Biochemist: What surface does the minibinder cover on our target, a Sigma-70 family RNA polymerase sigma factor from Bacteroidales?

The target sequence is: MTDQEKISSLIAHDPKVTAQFFFKDCRPLFLSVIRRVFGTQIVDYDEIISEIYILLMENDAKKLRSFKFESTLYQWLKTIAIRHCLLLKSKAKVIDDESQEPLNNSQRELSSAESAQARMDMETLLRQMKNQRYALVIRLLMIEDRTPEEVAQQLCVTVDNLYNIKRRAIQALTEVALKDKKHYER

The starting binder is: MTPEEKLEGILEGVVEAAKYKYLPPEYLRMIVRKLVRTKLRYYFGNNFTDETIEEIFEEVMEKLSQ

Here is the predicted structure of the unmutated complex.
């Protein structure tokens, strides 16, 4: 396939060309770039590769449509991957430079105000659930991080039954997040 | 940002993930996991554990997969 044919197929959402070219043939390229930029740092390779794909395809594949055929598509993708990884590393470096002590390579901690707001927003999301028993299970297991044994005892259920309730509670939470699907305007 | 606006942001992530349903399952999972993780971390910080985020991701996958 020519580079023009690959571009056209990627824009057209061809699953076969997308899988074979981007996710399989280009994977060694992306891993090589990630290792070169991040070295021994622990990073999620699949997350970074996903970010590159989304970058290319967002806004009706605006970035991918900008390819001018002045290089091979493979070399252009290498340039895109390098720039993306350097931008990620630059953001991490800026955060570390503001700290007097090194971070543990974990995500940036939220301020006290940001954490309080995030907690309040999560509580509001749970209050929007129709089934408040499900909201309670999510609160105890997933927010308060209590053991399944403690929660099962508190709710007077078996641990096996608690896991079934938890699964149903997660389904209900996802339904709250999808409540606009009834508009049929997506 | 109101709670309603945050729900709309999560919904946007799920709708955006549906745009990628043409991908083979293993790559669709990669994309959806990234989108779900990004939205939950953006709106709720570390108030959801990684395990909880993964469970929400699996439920999103079930809804996207007929």
């Amino acid at each position: 396939m020519t580079d023009q044919e690959k571009i056209s197929s990627l824009i057209a959402h061809d699953p076969k060309v997308t899988a074979q070219f981007f996710f399989k043939d280009c994977r060694p390229l992306f891993l090589s770039v990630i290792r070169r930029v991040f070295g021994t740092q622990i990073v999620d390779y699949d997350e970074i590769i996903s970010e590159i794909y989304i970058l290319l395809m967002e806004n009706d594949a605006k970035k991918l449509r900008s390819f001018k055929f002045e290089s091979t598509l493979y070399q252009w993708l290498k340039t895109i991957a390098i720039r993306h990884c350097l931008l990620l590393k630059s953001k991490a470096k800026v955060i570390d430079d503001e700290s007097q002590e090194p971070l543990n390579n974990s995500q940036r901690e939220l301020s006290s105000a940001e954490s309080a707001q995030a907690r309040m927003d999560m509580e509001t999301l749970l209050r929007q659930m129709k089934n408040q028993r499900y909201a309670l299970v999510i609160r105890l297991l997933m927010i308060e991080d209590r053991t399944p044994e403690e929660v099962a005892q508190q709710l007077c259920v078996t641990v096996d039954n608690l896991y079934n309730i938890k699964r149903r509670a997660i389904q209900a939470l996802t339904e709250v997040a999808l409540k606009d699907k009834k508009h049929y305007e997506r | 940002m109101t709670p309603e606006e945050k729900l709309e942001g999560i919904l946007e992530g799920v709708v955006e993930a549906a745009k990628y349903k043409y991908l083979p399952p293993e790559y669709l999972r990669m994309i959806v996991r990234k989108l779900v993780r990004t939205k939950l971390r953006y709106y709720f910080g570390n108030n959801f554990t990684d395990e909880t985020i993964e469970e929400i991701f699996e439920e999103v996958m079930e809804k996207l997969s007929q």

Structural biologist: It covers a mostly helical surface that mixes nonpolar and charged side chains. All structures and effects here are computed predictions, with no binding measurements behind them. Each trial is compared with the parent sequence, the best design so far.

Biochemist: What happens with M30W and K63T together?

Structural biologist: The pair scores far below the parent sequence. Binder M30, in helix 2, lies against target D46, while K63, in helix 3, forms a salt bridge with target E175 and touches L178. The variant cannot be placed reliably, and neither change can be singled out.

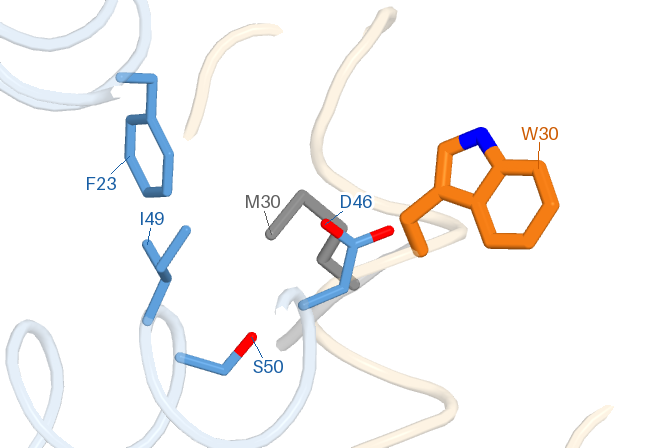
M30W is overlaid on the parent pose near target F23, D46, I49 and S50, with the old side chain gray, the new orange and target residues blue. Only one of the repeated predictions is pictured each time, with dashes for its possible hydrogen bonds; the text goes by what most predictions agree on, which may be fewer bonds.

Biochemist: And Y22H, in the loop after helix 1?

Structural biologist: Predicted binding is greatly reduced. The tyrosine touches target H13 and hydrogen-bonds to Y53. Histidine keeps both interactions and adds target P15 and T18, though binder L23, Y27 and I31 lose contacts. That mixed picture doesn't readily explain the drop.

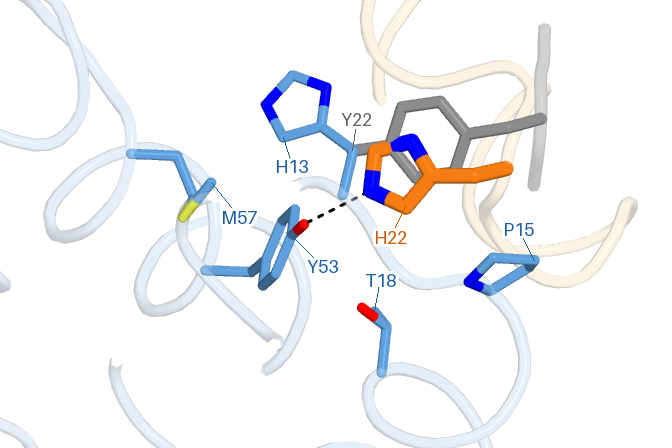
Y22H is shown with target H13, P15, T18 and Y53.

Biochemist: What about L23I next door?

Structural biologist: It scores far below the parent sequence. Leucine rests against target T18 and Y53; with isoleucine, no dependable arrangement emerges. Both are equally large and nonpolar, so branching nearer the backbone may spoil the fit.

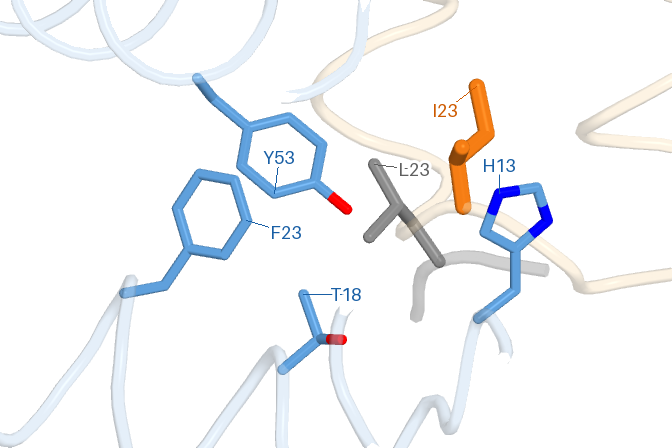
L23I is overlaid on the parent pose beside target T18, F23 and Y53.

Biochemist: How does M30H fare?

Structural biologist: Predicted binding is sharply reduced. Histidine keeps methionine's contact with target D46 and adds E47, but the binder shifts and its K34 loses packing against E47. A flexible, nonpolar chain may fit here better than a polar ring.

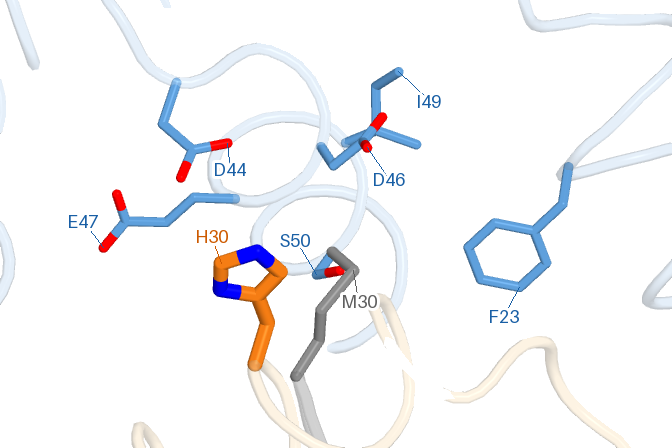
M30H appears with target F23, D46, E47 and I49.

Biochemist: What does Y22Q do?

Structural biologist: It also scores far below the parent sequence. The binder's placement becomes uncertain. Glutamine can hydrogen-bond, but probably cannot replace tyrosine's ring beside target H13 and Y53.

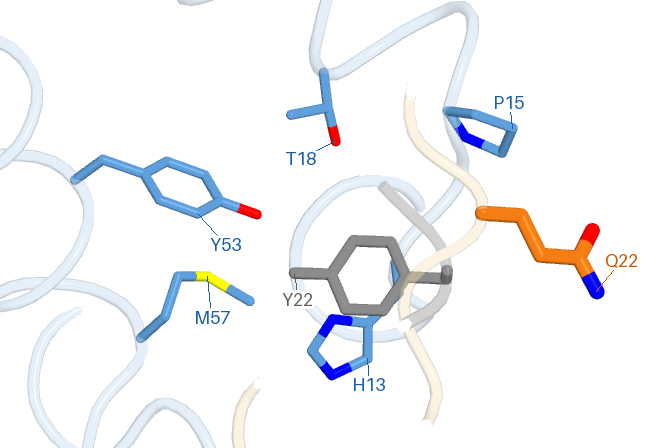
Y22Q is drawn near target H13, P15, T18 and Y53.

Biochemist: And R37K, in helix 2?

Structural biologist: Predicted binding is improved, so R37K joins the parent sequence. Arginine only grazes target D44 and E47, whereas lysine forms a salt bridge with E47. Both are positive, which suggests that lysine positions its charge better against this acidic patch.

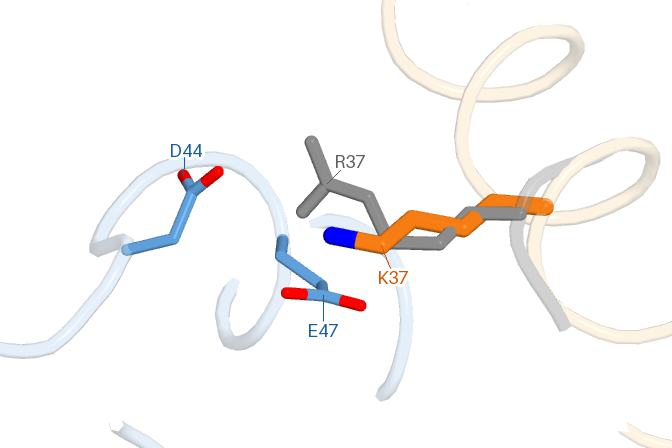
R37K is shown beside target D44 and E47.

Biochemist: What about G9K, in helix 1?

Structural biologist: Predicted binding is essentially unchanged, and glycine stays. Neither residue makes a lasting target contact, so the added charge probably has no partner.

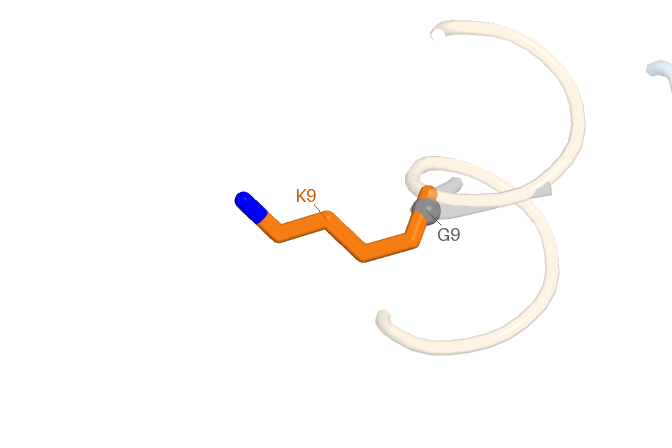
G9K is shown with no target residue near enough to draw.

Biochemist: How do E8Q and K63L do together?

Structural biologist: They score above the parent sequence, and both carry forward. In helix 1, E8 has no stable contact, but Q8 meets target R119, M120 and M122 and hydrogen-bonds to the M120 backbone. Binder position 63 trades the E175 salt bridge and L178 contact for packing against target R167 and I170.

The binder also shifts: its P3 and K6 leave target D121, its E4 reaches I143, and its L7 meets M122 and M142. Better nonpolar packing may explain the gain, but neither change can take the credit alone.

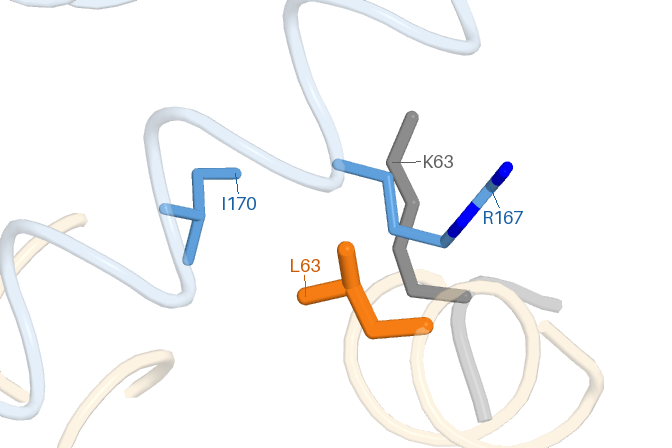
K63L is shown near target R167 and I170, with the old binder overlaid on the new pose.

Biochemist: Back in the loop, what about Y22I?

Structural biologist: Predicted binding is greatly reduced, leaving no trustworthy pose. Isoleucine lacks tyrosine's ring, which may matter beside target H13, and its side chain cannot hydrogen-bond to Y53. Being nonpolar seems insufficient here.

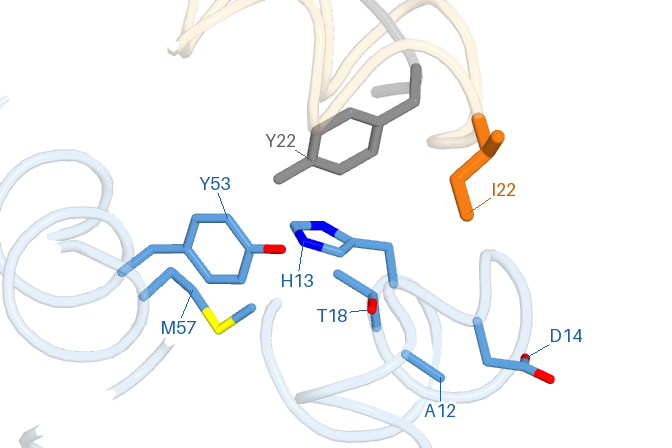
Y22I appears with target H13, T18, Y53 and M57.

Biochemist: And V15M, in helix 1?

Structural biologist: That scores far below the parent sequence. Both residues touch target L178, but the binder slides toward its earlier position, its E4 losing target I143 and its L7 losing M122 and M142. The longer chain may not fit the newer arrangement.

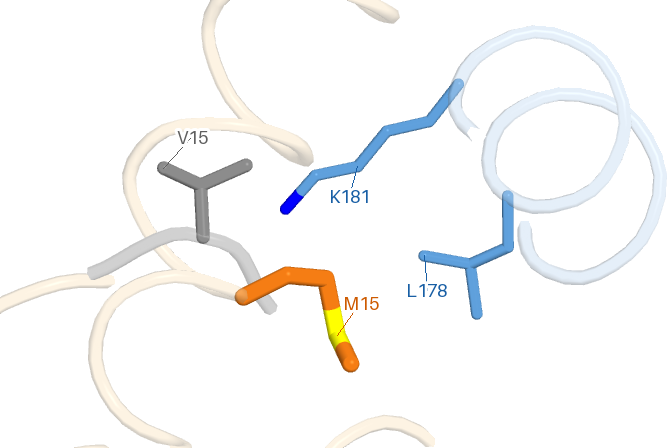
V15M is shown near target L178 and K181, with the old binder overlaid on the new pose.

Biochemist: What happens when L11I accompanies Y22Q?

Structural biologist: Predicted binding is strongly reduced. In helix 1, L11 nestles among target M120, M122, L173 and T174; isoleucine meets A177 and L178 instead, in a different pose. Binder Q22 touches target P15 in place of H13 and Y53. Y22Q alone is damaging in an earlier parent sequence, so the cost of L11I is unknown.

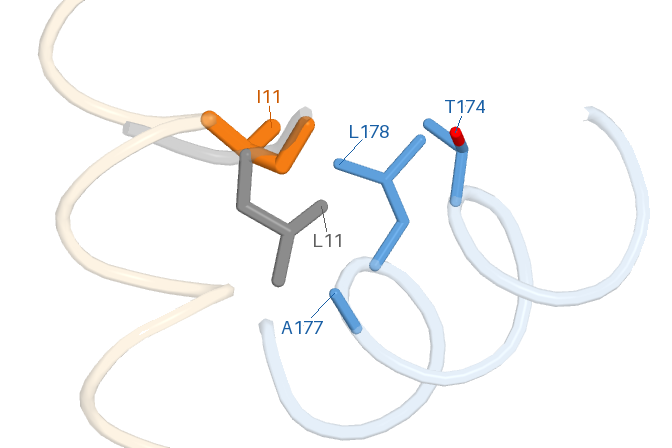
L11I is shown near target T174, A177 and L178, with the old binder overlaid on the new pose.

Biochemist: And E4D with I31K?

Structural biologist: The variant scores far below the parent sequence and has no reliable placement. Binder E4, in helix 1, touches target M122 and I143, while I31, in helix 2, sits against F23, S50, Y53 and I54. Burying lysine's charge in that largely nonpolar patch is a plausible cause, though E4D could contribute.

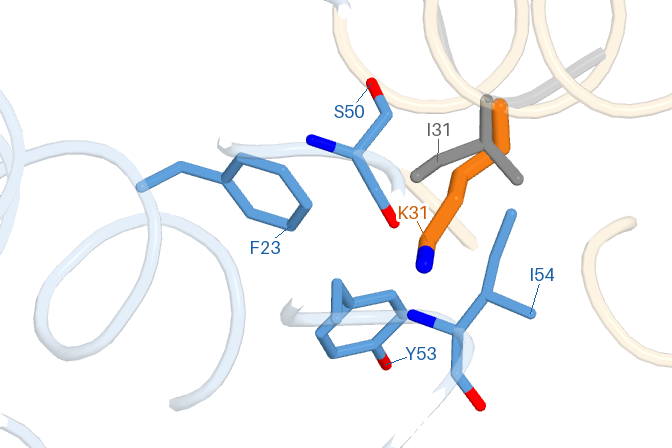
I31K is overlaid on the parent pose among target F23, S50, Y53 and I54.

Biochemist: What does E4W give?

Structural biologist: It scores about level with the parent sequence, so E4 stays. Tryptophan keeps target M122 and I143 and adds R119, E123 and L126. The binder shifts, however, and its E12 and Y27 lose contacts, possibly offsetting the wider coverage.

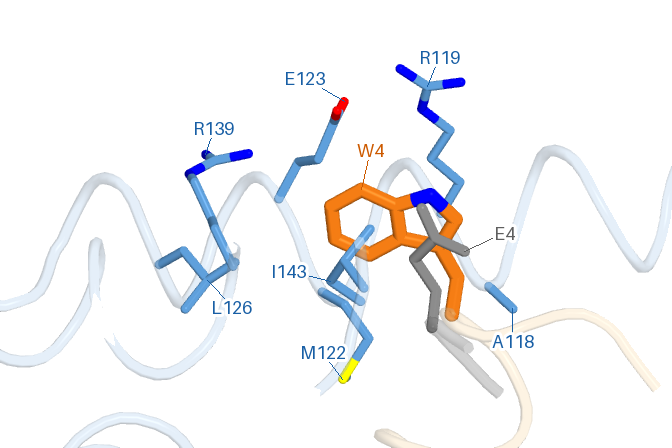
E4W is drawn with target R119, M122, E123, L126 and I143.

Biochemist: How about F57S, in helix 3?

Structural biologist: Predicted binding is improved, and the change is kept. Neither residue steadily touches the target, and some contacts elsewhere disappear, including binder Q8 with target M122. The contacts don't explain this gain.

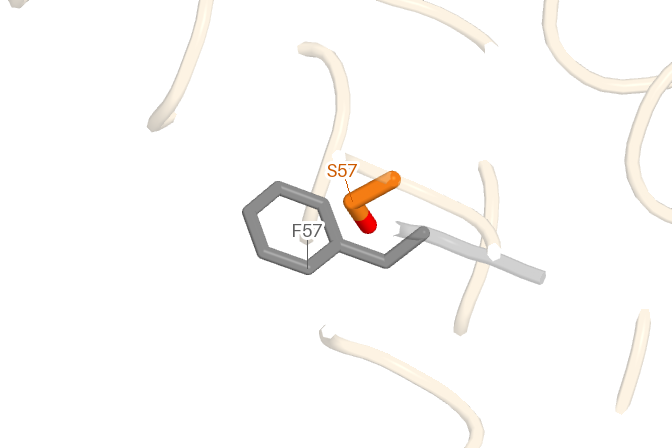
F57S is shown with no target residue close enough to include.

Biochemist: And Y20V, in the loop?

Structural biologist: It scores far below the parent sequence. Tyrosine leans against target Y53, which valine scarcely reaches. The binder shifts, with its E4 losing a backbone hydrogen bond to target M142 and its L11 and E12 losing packing against M120. The ring may help steady the whole arrangement.

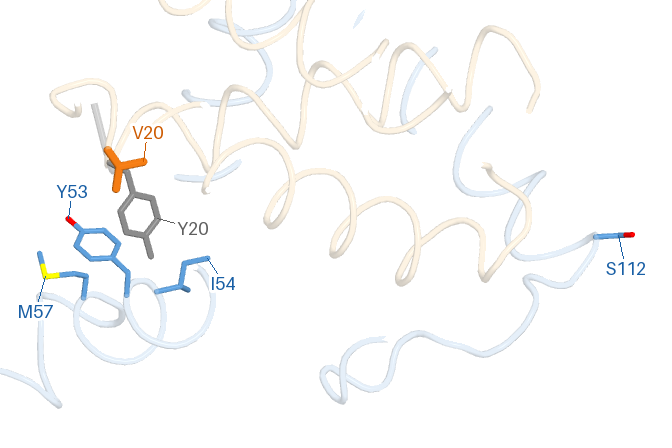
Y20V appears beside target Y53, I54 and M57.

Biochemist: Which design is best overall?

Structural biologist: The one carrying E8Q, R37K, F57S and K63L. It scores far above the start, with a confidently predicted interface.

Its sequence is: MTPEEKLQGILEGVVEAAKYKYLPPEYLRMIVRKLVKTKLRYYFGNNFTDETIEEISEEVMELLSQ

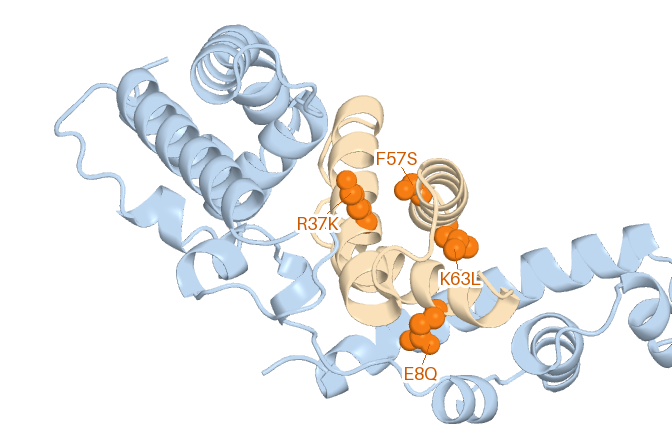
The final complex shows the target pale blue, the binder pale orange and side chains differing from the start as orange spheres.

Biochemist: So what does this target want from a binder?

Structural biologist: Around target Y53, the predictions favor a binder loop with tyrosines at 20 and 22 and leucine at 23. In helix 2, they favor flexible M30 and nonpolar I31, with K34 and K37 pairing with target E47, and K34 also with E51. In helix 1, nonpolar L7, L11, V14 and V15 cover the target surface around M120, M122, M142 and L173 to L178. Binder Q8 and L63 are favored as a pair, although Q8 is not among the final contacts, and S57 is favored for unclear reasons.

The predictions argue against replacing those loop residues, even with similar ones, against histidine at 30 or methionine at 15, and probably against a charge at 31. Extra bulk at 4 or charge at 9 brings no clear predicted benefit.